# Nanobody recognition of a DUF982 domain-containing protein

The target is a DUF982 domain-containing protein from Hyphomicrobiales: MMDNKPFETPVVVELGHVGKYRQIRSAQEAAECLMTVWPLNRGPRHRDALDTCLKVLEGYRSTADARRALIEAARESEVLVPDDRLSDDRLH

The starting nanobody, numbered sequentially rather than by an antibody scheme: EVQVVESGGGLVQPGGSLRLSCAASGFSISDKGAYLGWYRQAPGNQHERVAIIFSSGGTDYPDSVKGRFTISRDNAKNTGYLQMNSLKSEDTAVYYCAAIDFGRRVRRYWGQGTQVTVSS

Predicted complex (target, then binder):
Amino acid sequence: MMDNKPFETPVVVELGHVGKYRQIRSAQEAAECLMTVWPLNRGPRHRDALDTCLKVLEGYRSTADARRALIEAARESEVLVPDDRLSDDRLH
Amino acid sequence: EVQVVESGGGLVQPGGSLRLSCAASGFSISDKGAYLGWYRQAPGNQHERVAIIFSSGGTDYPDSVKGRFTISRDNAKNTGYLQMNSLKSEDTAVYYCAAIDFGRRVRRYWGQGTQVTVSS
């Protein structure tokens, strides 16, 4: 089950507007977000994430590598949403 | 049957321009699960990606060609293009168009390649 290169767990980011969450579920979705809707406050982690995602899509890197790189890009741009804000199971 | 066919290669002088075409059939280049890429290979080297365009319109280029190469597409003709400007001798290679489909399995469809030679 590797056809669209899904992540083991989605990465959730807050893009554009406060409270506007987006779940990124695969290397393909990550590459599209990084190329089209990523914030202007980007740096070297954005380039690394995009390159890694493209290599995953080309079959040369693992989806885990792309997921980690995407998280670093999201942290760099201050849009990463921590997992504990996404699970109601942790709230009872 | 999915096919891609490259055309537009040739011999040019340094500083010149070429436009490559990639006609796709059996596959829509505008499908959400797909993208089109241009790759090149010089003798003794690995494939190098030189341009990519996703169905969303997102594009990317390596530093070696950024600012000189432009990928585009015409969805009505199901055809992609690579505009190559300010060509250098190091751009000499066989250029391949690839259609990549993320559907159920990643499938890559390569053309036969078109030779680009940049020489005085």

All structures and binding outcomes here come from computation, not measurement.

## Step 1: K32P + D60Y + V106I

K32P + D60Y + V106I is expected to make the nanobody a far looser binder than the starting design. Binder D60 gives up a salt bridge with target R47, while V106 originally rests against target K5 and K32 has no steady partner. The variant cannot be placed reliably, and no single edit can be blamed.

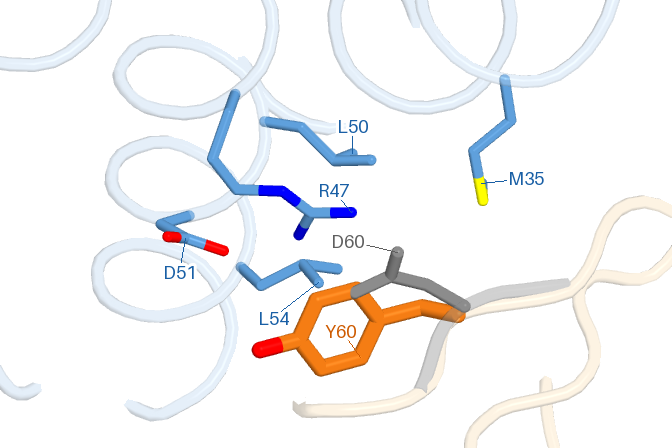
D60Y overlaid on the earlier pose near target R47, L50 and L54, with the old side chain gray, the new one orange and target residues blue. In every panel, a dashed line is a polar contact in that particular model; the discussion ignores those that don't recur across predictions.

## Step 2: F54Y + V106L + R108K

For F54Y + V106L + R108K, the predicted verdict is strongly destabilizing for binding. In the starting design, binder F54 lies against target A31, E32, M35, L54 and L57, and binder R108 hydrogen-bonds to the backbone of target E58. Each edit looks conservative, yet together they leave no dependable binding arrangement.

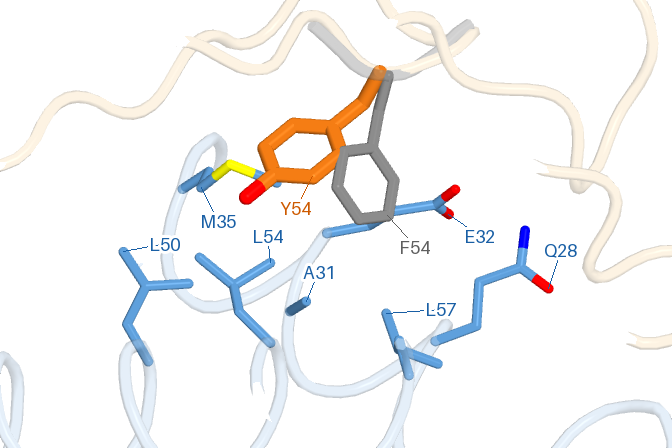
F54Y superimposed on the earlier pose, among target A31, E32, M35, L54 and L57.

## Step 3: F54Y

The F54Y variant is predicted to bind far worse than the starting design. This edit alone is enough to leave the pose uncertain. Tyrosine adds only a hydroxyl, which suggests that the greasy patch of target M35, L54 and L57 cannot make room for that group or repay its loss of water.

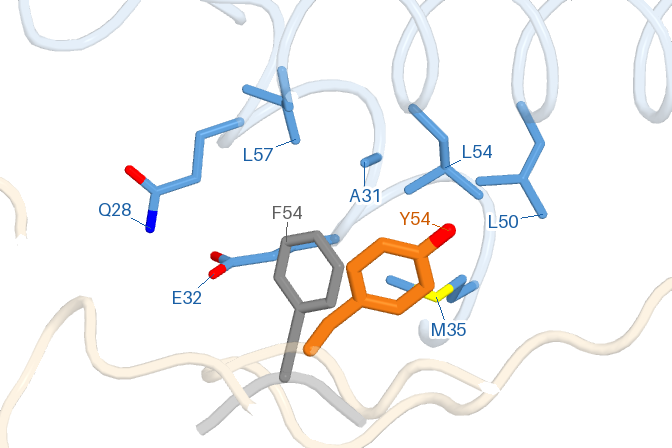
F54Y alone, laid onto the earlier pose beside target M35, L54 and L57.

## Step 4: G33N + G103S + V106S

G33N + G103S + V106S is expected to make a far tighter binder than the starting design, and all three edits are carried forward. Where binder V106 leans on target K5, S106 hydrogen-bonds to it and to the target backbone at L57 and G59. Binder N33 adds a hydrogen bond to target N4, while S103 only grazes the surface.

Elsewhere, binder Y35 gains contacts with target L54 and E58, and binder R49 gains a salt bridge with target D51. Small polar side chains seem to suit the target's loops, although the credit cannot be divided.

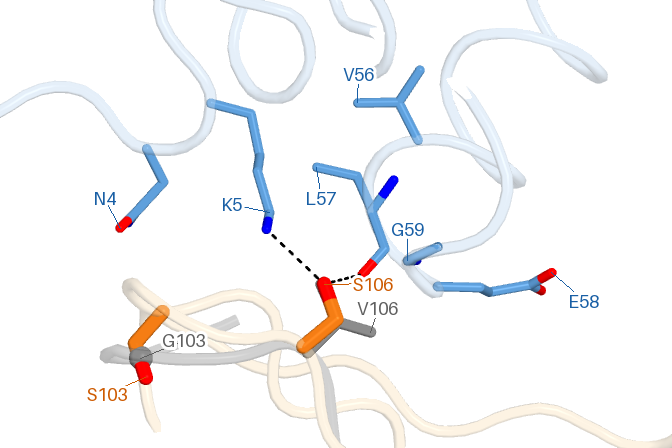
V106S and G103S near target N4, K5, L57 and G59, with the old binder laid onto the new pose.

## Step 5: Y35N

Y35N is predicted to destabilize binding relative to the best design so far. The binder's tyrosine, in CDR1, covers target L54 and L57 and hydrogen-bonds to target E58, whereas asparagine scarcely reaches L57. The new polar links from binder N33 and R49 also disappear. A short amide apparently cannot replace a ring against this helix.

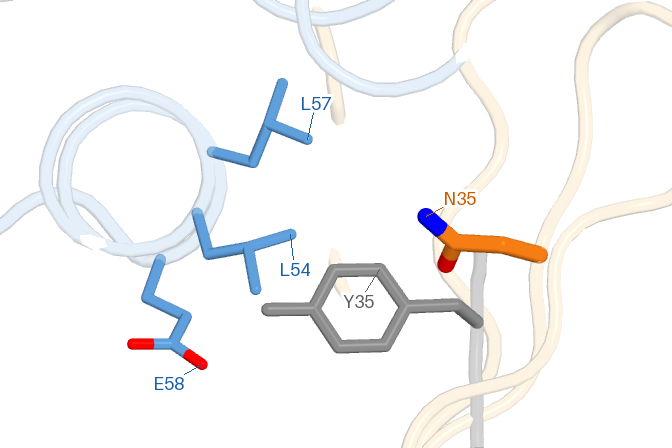
Y35N beside target L54, L57 and E58.

## Step 6: I52D

The I52D variant is computed to bind far worse than the best design so far. Binder I52 sits against target L54, and with aspartate no reliable pose emerges. The likely cause is the cost of pressing a carboxylate against a leucine, which offers neither a countercharge nor a side-chain hydrogen bond.

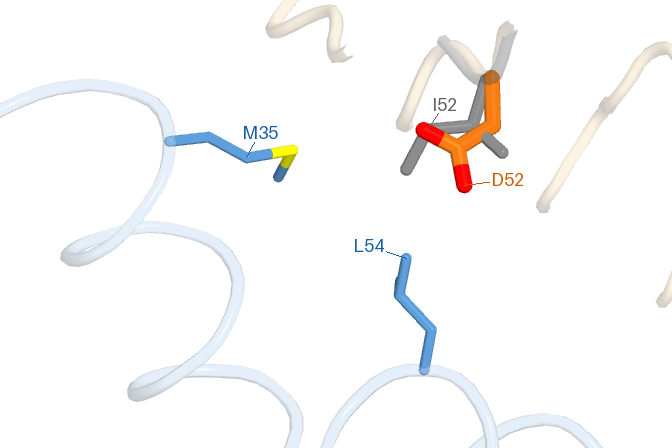
I52D placed on the earlier pose, next to target M35 and L54.

## Step 7: D60Y + F102E + S106W

D60Y + F102E + S106W is expected to give a far looser binder than the best design so far. The edits remove the acid paired with target R47, the ring lying on target N4, Q28 and L57, and the hydroxyl bonded to target K5. The resulting pose is too uncertain to show which loss matters most.

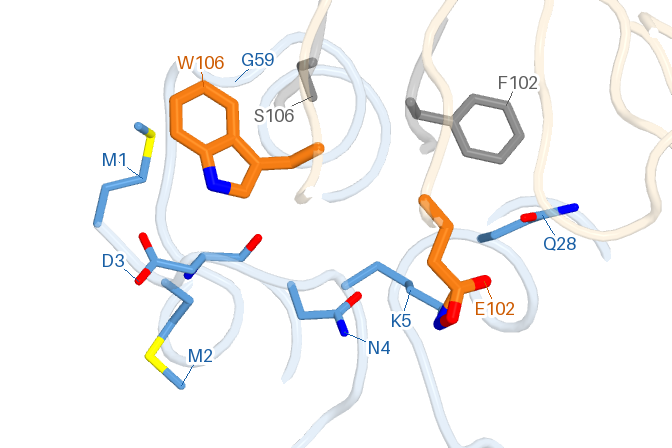
S106W and F102E with target D3, N4, K5, Q28 and G59.

## Step 8: Y61M + F102I + S106D

For Y61M + F102I + S106D, the computed verdict against the best design so far is destabilizing. Binder D106 keeps none of serine's hydrogen bonds. Binder I102 gains a backbone hydrogen bond to target N4 but leaves target L57, and binder M61 loses the backbone bond to target R47. Polarity alone may be insufficient at 106, though that edit is not isolated.

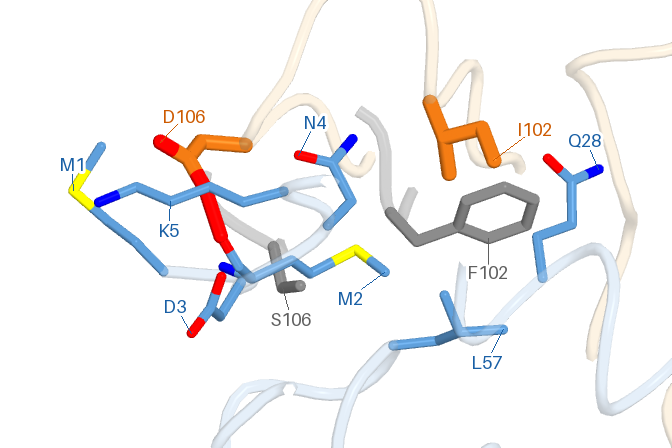
S106D and F102I near target N4, K5, Q28 and L57.

## Step 9: F54L + F102L + R104E

The F54L + F102L + R104E variant is predicted to bind far worse than the best design so far. Both new leucines lose target L57, and the one at binder position 54 also loses target L54. Binder E104 lacks arginine's backbone hydrogen bond to target K5. The smaller side chains may fail to span the helix surface, but the charge reversal could contribute too.

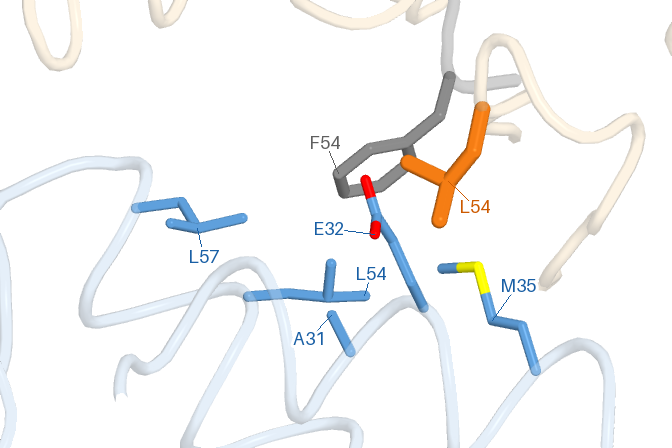
F54L among target E32, M35, L54 and L57.

## Step 10: G58L

G58L is expected to make a tighter binder than the best design so far, and it is kept. Glycine at this CDR2 position only brushes target M35 and T36, while leucine settles against both. The added nonpolar contact seems to outweigh losses elsewhere, including the backbone hydrogen bond from binder K32 to target Q28.

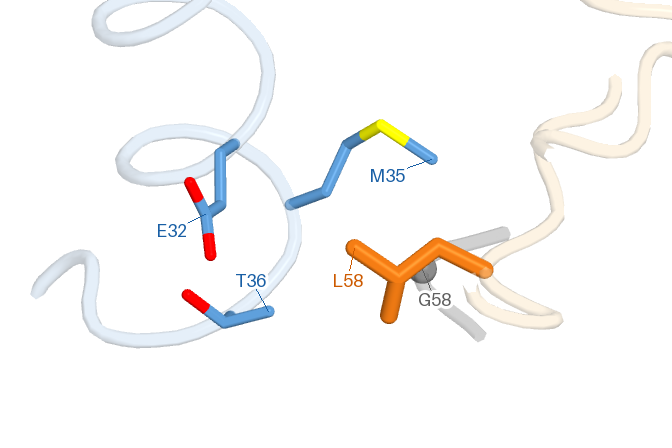
G58L beside target E32, M35 and T36.

## Step 11: Y35F

Y35F is predicted to stabilize binding further, and it joins the best design so far. Phenylalanine gives up the hydrogen bond to target E58 and the contact with target L54, resting instead on L57 and E58. Together with Y35N, this suggests that the ring is the useful part. The hydroxyl may cost more to strip of water than its bond returns.

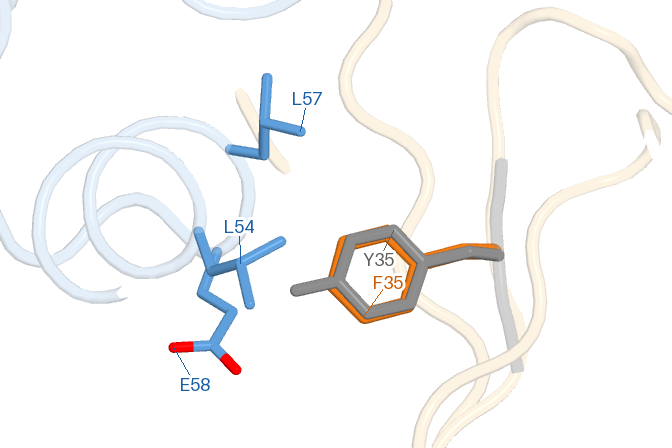
Y35F with target L54, L57 and E58.

## Step 12: L58E + F102L + S103K

The L58E + F102L + S103K variant is computed to bind far worse than the best design so far. Glutamate at binder position 58 keeps target T36 but loses M35. Binder L102 retains the ring's partners and K103 stays peripheral, yet the hydrogen bonds from binder N33 and R104 vanish. Either lost methionine contact or disturbed loops could explain the result.

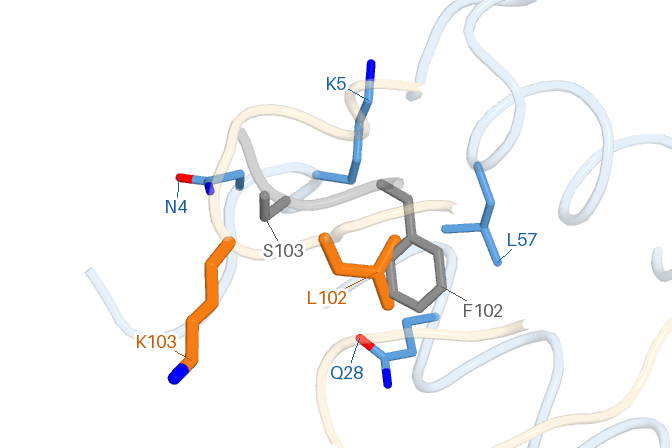
F102L and S103K near target N4, K5, Q28 and L57.

## Step 13: R108Y

R108Y is expected to make a far looser binder than the best design so far. Binder R108 hydrogen-bonds to target Y60 and to the backbone of target E58. Tyrosine touches both but bonds to neither, so this site appears to need arginine's reach and hydrogen-bond donors more than simple bulk.

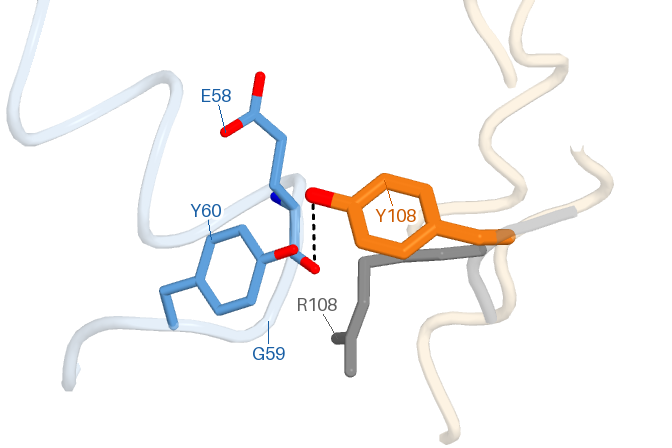
R108Y beside target E58, G59 and Y60.

## Step 14: Y61L

For Y61L, the predicted verdict is neutral for binding, and the best design so far is unchanged. The backbone hydrogen bond from binder position 61 to target R47 fades, while one from binder K32 to target Q28 returns. These shifts may offset each other, and the tyrosine ring seems to contribute little.

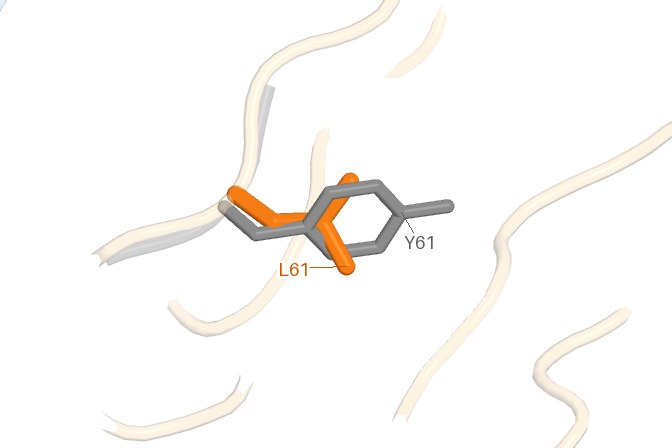
Y61L, with no target residue near enough to be drawn.

## Step 15: K32A

The K32A variant is predicted to bind about as well as the best design so far, and it is not adopted. Lysine and alanine both merely skim target Q28, so shortening this binder side chain appears to sacrifice little.

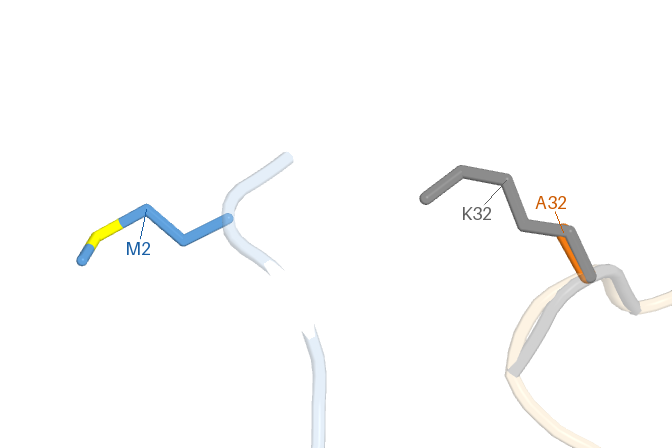
K32A with target M2.

## Step 16: S106W

S106W is expected to give a far looser binder than the best design so far. Tryptophan spreads over target D3, V56, L57 and G59 and still bonds to the L57 backbone, but loses serine's hydrogen bond to target K5. Binder N33 and R104 also lose their bonds to target N4 and K5. The bulky ring plausibly displaces this loop, at a cost that broader contact does not repay.

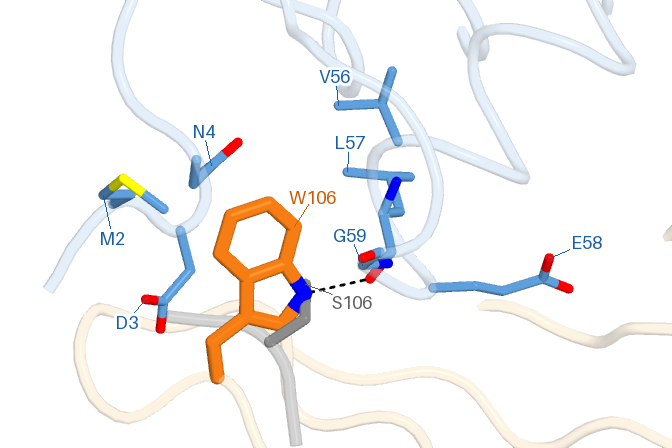
S106W among target D3, N4, V56, L57 and G59.

## Step 17: N33S

N33S is computed to be neutral for binding, so the best design so far retains asparagine. Both side chains hydrogen-bond to target N4, which suggests that either small polar group can fill this role.

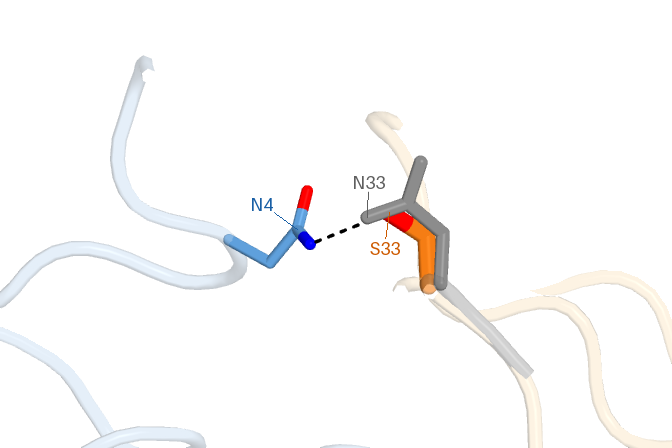
N33S next to target N4.

## Step 18: K32V + L58M + D60Y

The K32V + L58M + D60Y variant is predicted to bind worse than the best design so far. Tyrosine at binder position 60 trades the salt bridge with target R47 for wider contact with target M35, L50 and L54. Binder M58 shifts from target T36 toward E32, binder F54 loses target L54, and binder V32 remains marginal. The lost charge pair is a plausible cause, but it is not tested alone.

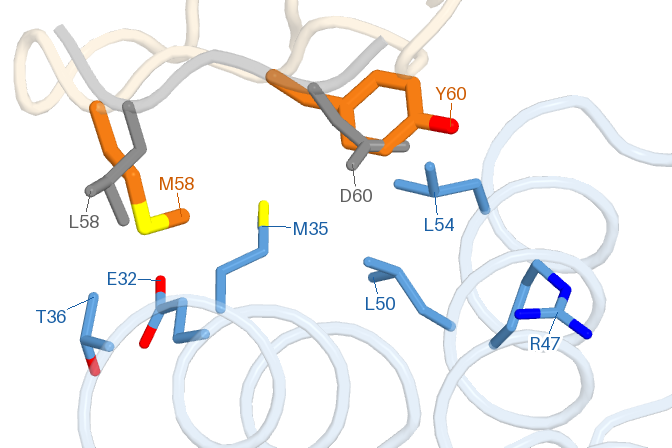
D60Y and L58M with target E32, M35, T36, R47, L50 and L54.

## The resulting design

The best design overall comes from step 11 and carries G33N + Y35F + G58L + G103S + V106S. It is predicted to bind far better than the starting nanobody, with a confidently modelled interface.

Its sequence is: EVQVVESGGGLVQPGGSLRLSCAASGFSISDKNAFLGWYRQAPGNQHERVAIIFSSGLTDYPDSVKGRFTISRDNAKNTGYLQMNSLKSEDTAVYYCAAIDFSRRSRRYWGQGTQVTVSS

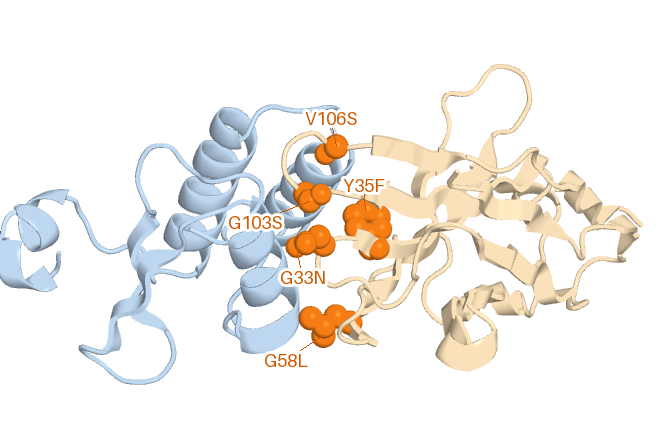
The whole final complex, with the target pale blue, the binder pale orange and side chains that differ from the start as orange spheres.

## What this target wants from a binder

The predictions favor nonpolar cover for the helical patch of target M35, L54 and L57: phenylalanine at binder positions 35 and 54, isoleucine at 52 and leucine at 58. Binder F102 extends this cover, though its replacements appear only alongside other edits.

Around the patch, they favor specific polar partners. Binder R108 bonds to target E58 and Y60, while binder S106 and either asparagine or serine at 33 engage target K5 and N4. Binder D60 pairs with target R47, and framework Y39 and R49 hold target E58, although none of these three is tested alone. Binder positions 32 and 61 appear more tolerant.

The predictions argue against a ring hydroxyl at binder position 35 or 54, a short amide at 35, an acid at 52, tryptophan's bulk at 106, and exchanging the hydrogen bonds of R108 for aromatic contact.